An arginine stands at one edge of a largely hydrophobic patch on the DUF3572 domain-containing protein from Hyphomicrobiales. It offers a binder both a positive charge and a long side chain to lean against.

The target sequence is: MNSSEETAIAILGWLANEPELLGRFLALTGTDPSSLRHAAADPGFLAGVVDFLMGHEPTLLAFCAATGTRPEDVVRAHAVLSGPDNPGDF

The starting design, an 86-residue minibinder, is: PSPEQARAEFEFLKELLKALVVELAEMLREAQAEGSVSDTNRTVFRIFEAMFGAIEEAIGGSPDRRVQELLREFRRLRREFKKFLQ

In silico complex, binder last:
């Protein structure tokens, strides 16, 4: 879903303007700089960034206000990206 | 943010920028060998671009020579990689 992916990537870009928040997200996912490509290739990575934003309502609302994104669009993106069949897992 | 926190954040972003450069270079070599870019690597590239934009905004004005070299290299690799996304 291009729209849900776009939403997640927009969250990541906005989040990266706050290096402390970005660092916390990467730490929570067990991602260090040397493993970034592997993490980013994981279908769950983008769902994780949306989940990180949704886990703190003031941060979610700040993103929505800054970007014009509706909170329901964030919730929808999370639902789409969190699909149960991620083929990267054996 | 404290001076210690700001320094730690700078070093974190510098390491992240280095990783983006190294990994994008690898992805470019793969694209050149395959003549195409997988859907997965298209998504990874868009993630890298978003992170690069923020890193550039945060530390792109730094006089640190390593940072300026890494920024320049990422821009070069991005330009080359985009040729495969047409």
């Amino acid at each position: 879903m291009n729209s849900s992916e776009e939403t997640a990537i927009a969250i990541l870009g906005w989040l990266a303007n706050e290096p402390e928040l970005l660092g916390r997200f990467l730490a929570l996912t067990g991602t260090d700089p040397s493993s970034l490509r592997h993490a980013a290739a994981d279908p769950g990575f983008l769902a994780g960034v949306v989940d990180f934003l949704m886990g703190h309502e003031p941060t979610l609302l700040a993103f929505c206000a800054a970007t014009g994104t509706r909170p329901e669009d964030v919730v929808r993106a999370h639902a789409v990206l969190s699909g149960p069949d991620n083929p990267g897992d054996f | 943010p404290s001076p210690e926190q700001a320094r730690a954040e700078f070093e974190f972003l510098k390491e992240l920028l280095k990783a983006l450069v190294v990994e994008l270079a690898e992805m470019l070599r793969e694209a050149q060998a395959e003549g195409s870019v997988s859907d997965t690597n298209r998504t990874v590239f868009r993630i890298f671009e978003a992170m690069f934009g923020a890193i550039e905004e945060a530390i792109g004005g730094s006089p640190d020579r390593r940072v300026q070299e890494l920024l320049r290299e990422f821009r070069r690799l991005r330009r080359e990689f985009k040729k495969f996304l047409q």

All structures and outcomes here are computed, not measured. The binder's first helix runs from target Pro19 and Glu20 past Pro33 to that arginine, Arg37. Its second helix covers a nonpolar surface that includes target Leu12, Ala16 and Ala40. Each candidate is made from, and compared with, the best design so far, called the parent.

## Candidate 1: Glu30→Lys

Glu30→Lys, in the binder's first helix, is disfavored by the calculation. The glutamate forms a salt bridge with target Arg37, whereas lysine finds no lasting partner. Binder Glu26 also loses its bridge to the arginine, although Glu23 gains one. A positive charge probably sits poorly so near another, and the parent stays.

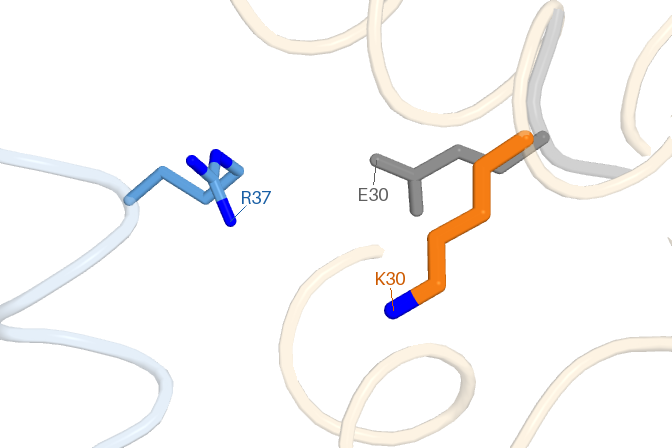
Glu30→Lys beside target Arg37, with the old side chain in gray, the new one in orange and the target in blue. Dashes in these pictures mark polar contacts in a single prediction; only those that persist from model to model count as bonds in the text.

## Candidate 2: Glu15→Tyr

The calculation is indifferent to Glu15→Tyr in the first helix. Both side chains rest against target Pro33, and tyrosine adds a hydrogen bond to target Asp32. That bond may do little more than replace one with water. The change is not kept.

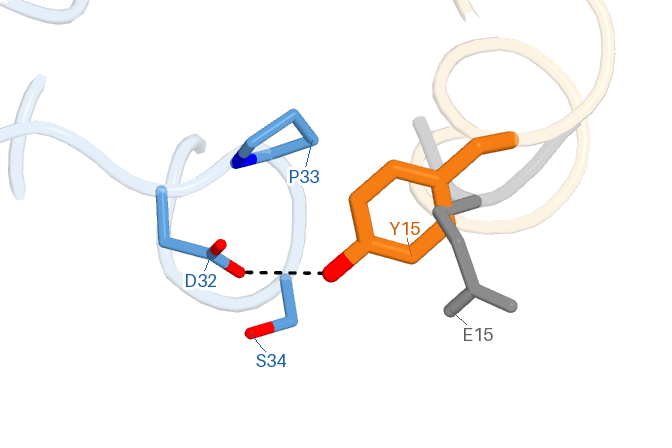
Glu15→Tyr with target Asp32, Pro33 and Ser34.

## Candidate 3: Leu16→Arg

One position along, Leu16→Arg is strongly disfavored. Leucine lies against target Leu26 and Pro33, while the arginine variant cannot be placed reliably on the target. With no new contacts to read, the likeliest explanation is the cost of burying a charge among nonpolar groups.

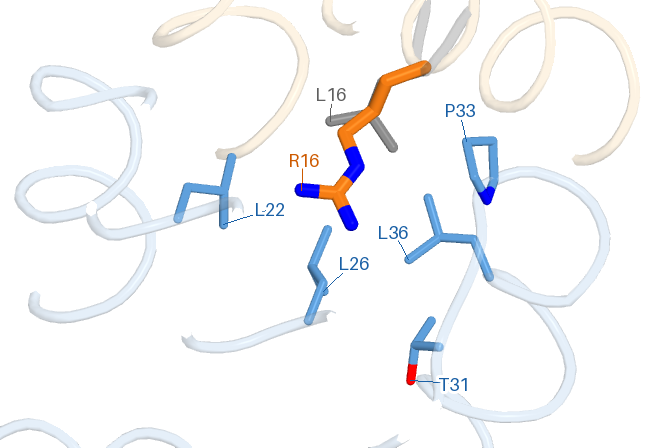
Leu16→Arg laid onto the parent's pose, with target Leu22, Leu26, Pro33 and Leu36.

## Candidate 4: Phe48→Ile

The calculation strongly disfavors Phe48→Ile, in the second helix. The parent's ring meets target Leu36 and Arg37, and with isoleucine no trustworthy arrangement of the complex emerges. Hydrophobicity alone seems insufficient here, perhaps because a shorter, branched side chain lacks the ring's reach and flat face.

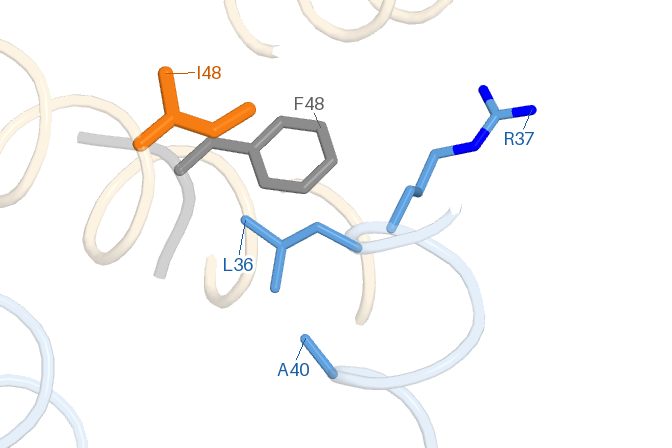
Phe48→Ile with target Leu36, Arg37 and Ala40.

## Candidate 5: Met51→Ala

Met51→Ala, a turn farther along the second helix, is disfavored. Methionine extends among target Leu12, Leu22 and Leu36, but alanine is too short to keep hold of any of them. The change probably leaves a hydrophobic hollow unfilled, and the starting design remains the parent.

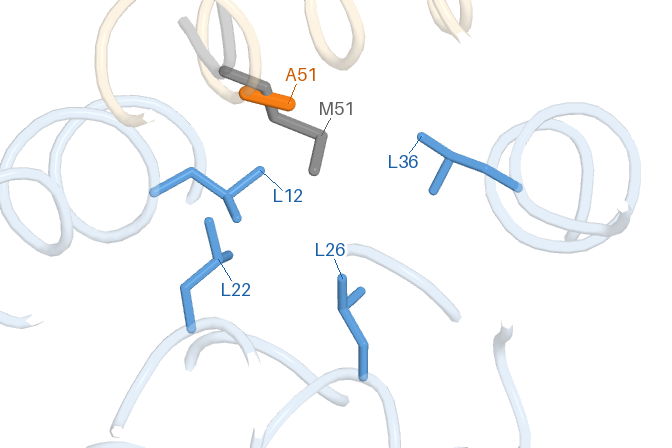
Met51→Ala with target Leu12, Leu22, Leu26 and Leu36.

## Candidate 6: Glu9→Asn and Leu16→Val

Together, the first-helix changes Glu9→Asn and Leu16→Val are favored by the calculation. Asparagine keeps the contact with target Pro19 while removing a negative charge close to target Glu20. Valine still touches target Pro33 but no longer reaches Leu26. Relief of charge repulsion is a plausible reason for the gain, though neither change is tested alone. Both carry forward into the new parent.

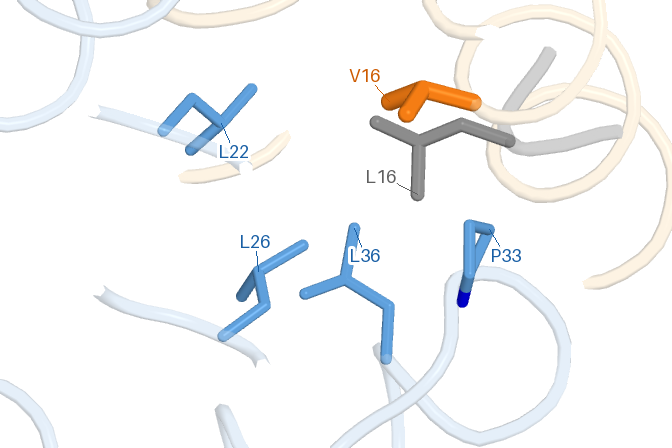
Leu16→Val with target Leu22, Leu26, Pro33 and Leu36.

## Candidate 7: Glu30→Phe

Glu30→Phe is disfavored. The salt bridge with target Arg37 gives way to a glancing touch from the ring, and binder Glu26 again loses its own bridge. Since lysine and phenylalanine both fall behind glutamate, the negative charge appears to be what matters at this position.

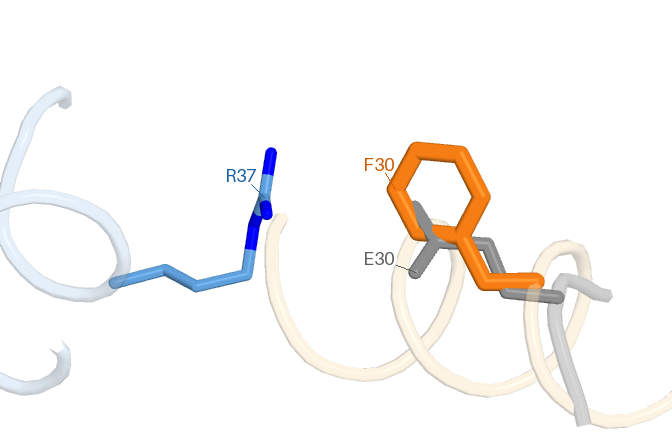
Glu30→Phe beside target Arg37.

## Candidate 8: Glu4→Ala and Glu23→Asp

The calculation favors Glu4→Ala with Glu23→Asp, both in the first helix. Binder position 4 has no persistent contact with the target before or after. At position 23, aspartate does what glutamate does, lying against target Arg37 and hydrogen bonding to its backbone. The contacts do not explain the gain, but the pair joins the parent.

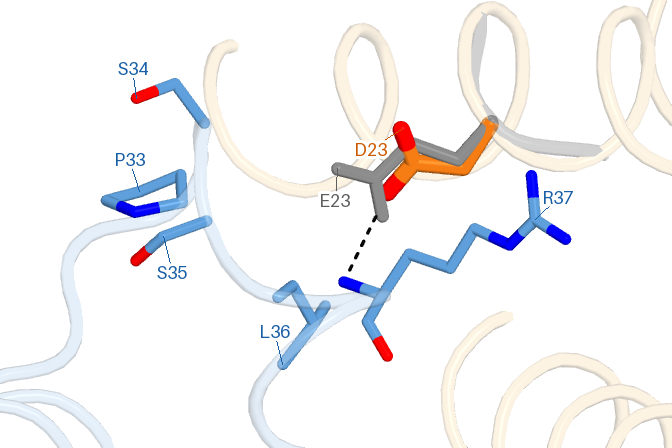
Glu23→Asp with the target stretch from Pro33 to Arg37.

## Candidate 9: Ala54→Gly

Ala54→Gly, in the second helix, is strongly favored. Alanine presses against target Gly13 and Ala16, while glycine only grazes these and Asn17. New contacts appear nearby, binder Ala50 with target Ile9 and binder Glu57 with target Asn17. The hydrogen bond to target Glu20 also passes from binder Gln5 to Asn9.

Glycine usually costs a helix some stability, but removing the methyl group may let this helix settle closer to the target. The candidate becomes the parent.

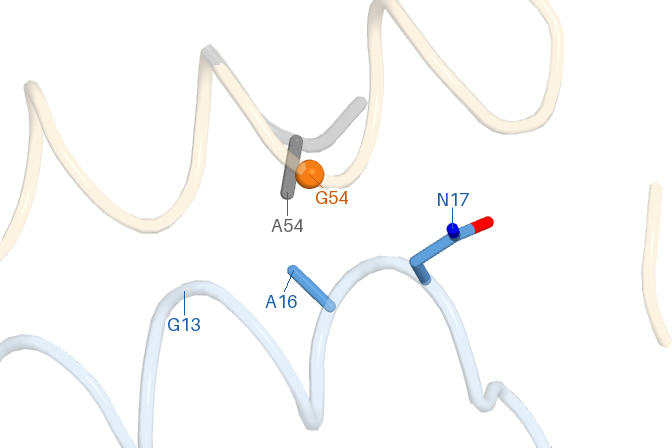
Ala54→Gly with target Gly13, Ala16 and Asn17.

## Candidate 10: Asn9→Leu and Val16→Leu

Combining Asn9→Leu with Val16→Leu is strongly disfavored. Binder Leu9 touches target Pro19 and Glu20 but cannot make asparagine's hydrogen bond to the glutamate. Position 16 contacts target Pro33 with either side chain. Putting a nonpolar group against a carboxylate may be the main cost, although the extra bulk at 16 could contribute.

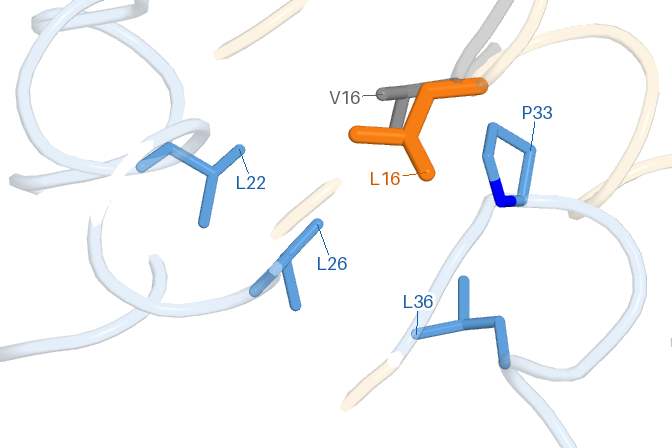
Val16→Leu with target Leu22, Leu26, Pro33 and Leu36.

## Candidate 11: Phe12→Val and Gly54→Leu

The calculation strongly disfavors Phe12→Val with Gly54→Leu. In the first helix, phenylalanine covers target Pro19, Leu22 and Gly23, whereas valine merely brushes target Leu26. In the second, leucine reaches target Leu12, Leu15, Ala16, Leu22 and Phe25, while binder Asn9 loses its hold on target Pro19 and Glu20. The lost ring, a shift forced by the leucine, or both could be responsible.

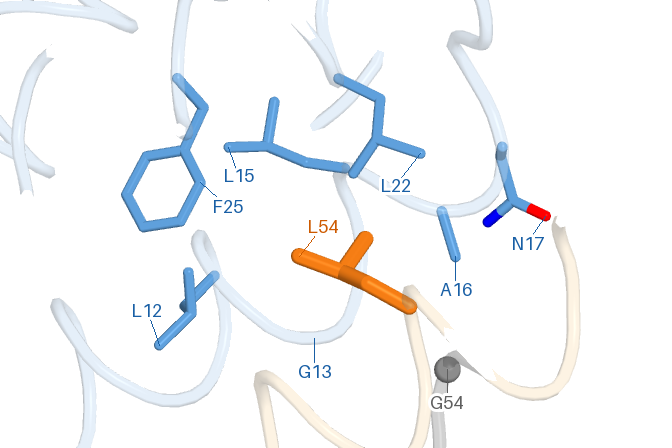
Gly54→Leu with target residues including Leu12, Leu15, Ala16, Leu22 and Phe25.

## Candidate 12: Asp23→Gly and Arg46→Glu

Asp23→Gly with Arg46→Glu is neither favored nor disfavored. Glycine gives up the hydrogen bond to the backbone of target Arg37 and hardly meets that residue. On the second helix, arginine only skims target Glu6 and Ile9, and its replacement contacts target Met1. Either both changes matter little or their effects cancel. Neither is kept.

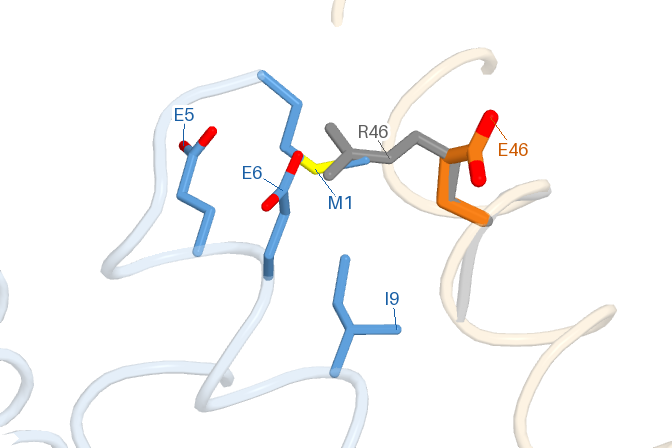
Arg46→Glu with target Met1, Glu5, Glu6 and Ile9.

## Candidate 13: Asn9→Arg and Ile55→Val

The pairing of Asn9→Arg and Ile55→Val is disfavored. Arginine stays against target Pro19 and replaces the hydrogen bond to target Glu20 with a salt bridge. Position 55, in the second helix, has only marginal contact with target Ala16 either way. Binder Gln5 loses its contact with Glu20, so the long arginine may crowd its neighbor, but the contacts give no firm explanation.

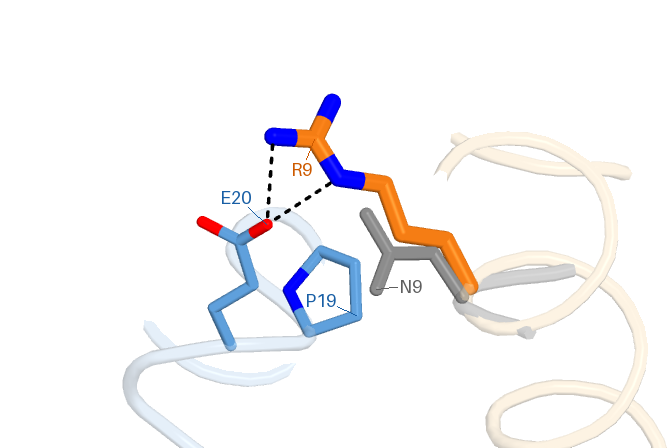
Asn9→Arg with target Pro19 and Glu20.

## Candidate 14: Val16→Trp and Ile55→Tyr

The calculation disfavors Val16→Trp with Ile55→Tyr. Where valine meets only target Pro33, tryptophan also spreads over Leu26, Thr31, Asp32 and Leu36. Tyrosine firms up the light contact with target Ala16 and adds Leu22. Meanwhile, binder Met51 loses target Leu12, suggesting that the large rings gain their contacts at the expense of the existing fit.

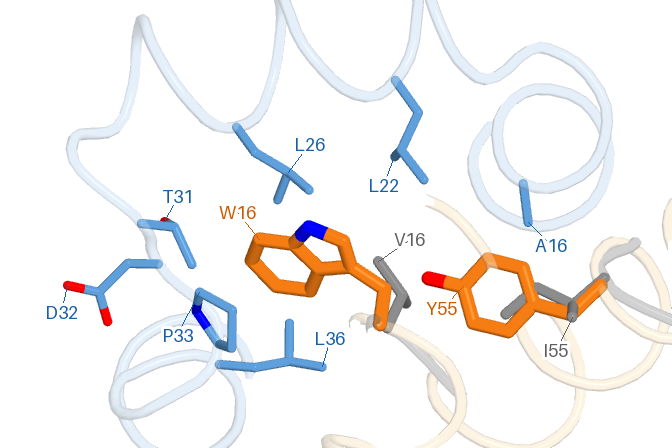
Val16→Trp and Ile55→Tyr with target Ala16, Leu22, Leu26, Thr31, Asp32, Pro33 and Leu36.

## Candidate 15: Ala19→Leu and Gly54→His

Ala19→Leu together with Gly54→His is strongly disfavored. The first-helix leucine keeps alanine's contact with target Pro33 and adds Ser34. Histidine lies against target Gly13 and Trp14, in a region that glycine only grazes. Binder Glu57 parts from target Asn17, and binder Asn9 loses its hydrogen bond to target Glu20. This fits the idea that a side chain at 54 props the helices apart, though the leucine may share the blame.

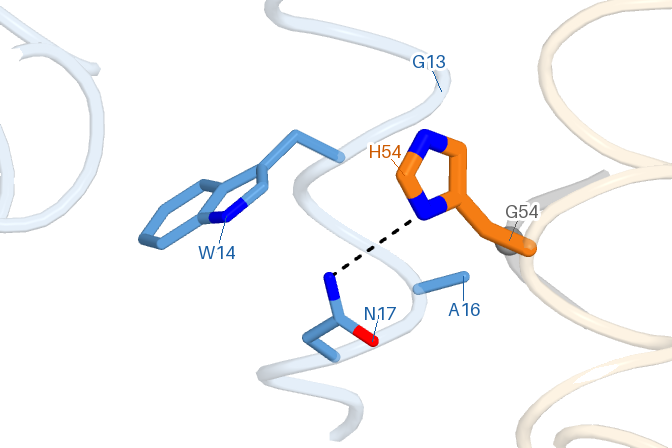
Gly54→His with target Gly13, Trp14, Ala16 and Asn17.

## Candidate 16: Leu13→Phe and Met27→Arg

In the first helix, Leu13→Phe plus Met27→Arg is strongly disfavored by the calculation. Leucine touches only target Pro19, while phenylalanine spans target Ala16 through Pro19 and reaches Leu22. Methionine rests along target Arg37; the new arginine hydrogen bonds to that residue's backbone but brings the positive charges close together. Binder Asn9 also loses its bond to target Glu20. Repulsion and crowding are both plausible causes.

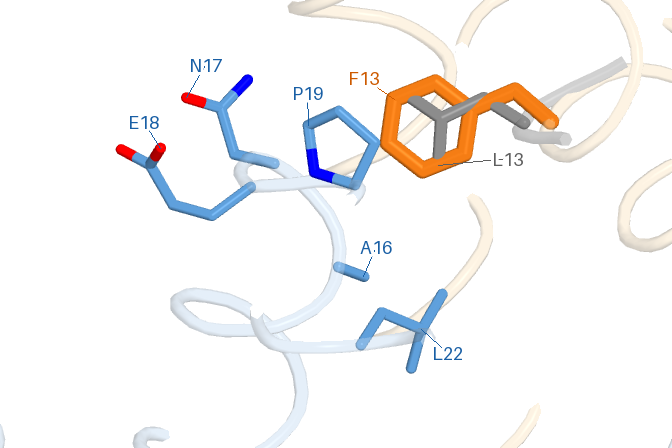
Leu13→Phe with target Ala16, Asn17, Glu18, Pro19 and Leu22.

## Candidate 17: Leu13→Gln and Met51→Leu

Leu13→Gln with Met51→Leu comes out about level with the parent. Glutamine preserves the contact with target Pro19 and adds a hydrogen bond to the backbone of target Ala16. Leucine at 51 retains target Leu12 and Leu22 but loses Ala16 and Leu36. It may fill enough of the hollow, or the new bond may offset a loss. The parent is unchanged.

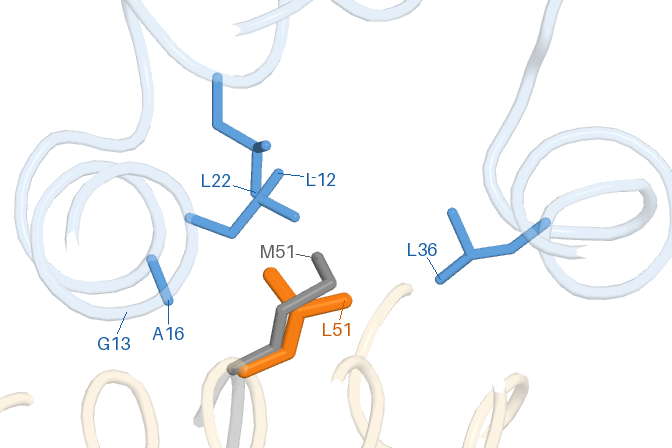
Met51→Leu with target Leu12, Gly13, Ala16, Leu22 and Leu36.

## What the target wants

The best design of the series is candidate 9, which carries Glu4→Ala, Glu9→Asn, Leu16→Val, Glu23→Asp and Ala54→Gly. The calculation strongly favors it over the start, and its interface is predicted with confidence.

Its sequence is: PSPAQARANFEFLKEVLKALVVDLAEMLREAQAEGSVSDTNRTVFRIFEAMFGGIEEAIGGSPDRRVQELLREFRRLRREFKKFLQ

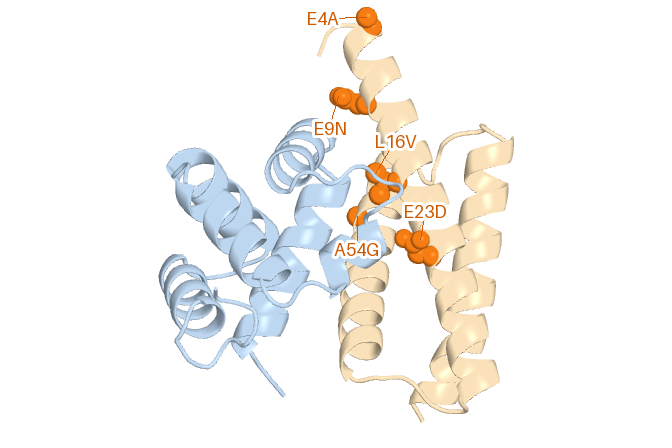
The final complex, with the target in pale blue, the binder in pale orange and side chains that differ from the start as orange spheres.

The predictions favor a hydrophobic center on the binder's second helix. That means an aromatic Phe48 against target Leu36 and Arg37, and a sizeable nonpolar residue at 51 among the target's leucines. Binder Ile47 also has broad modelled contacts, though it is never varied. At binder position 54, opposite target Gly13 and Ala16, glycine is preferred even to alanine.

Along the first helix, the favored design has a neutral hydrogen-bond donor at 9 facing target Glu20, Phe12 over target Pro19 and Gly23, and a compact nonpolar residue at 16 beside target Pro33. These preferences rest mostly on paired changes and are less certain. Around target Arg37, the predictions favor keeping the acid at binder position 30, with Glu26 bridging alongside it and an uncharged Met27 against the arginine.

For predicted binding, the things to avoid are like charges near target Glu20 or Arg37, a buried charge at binder position 16, shrinking 48 to isoleucine or 51 to alanine, and any bulk at 54. The calculation tends to prefer a close fit on this surface to larger side chains that simply touch more of it.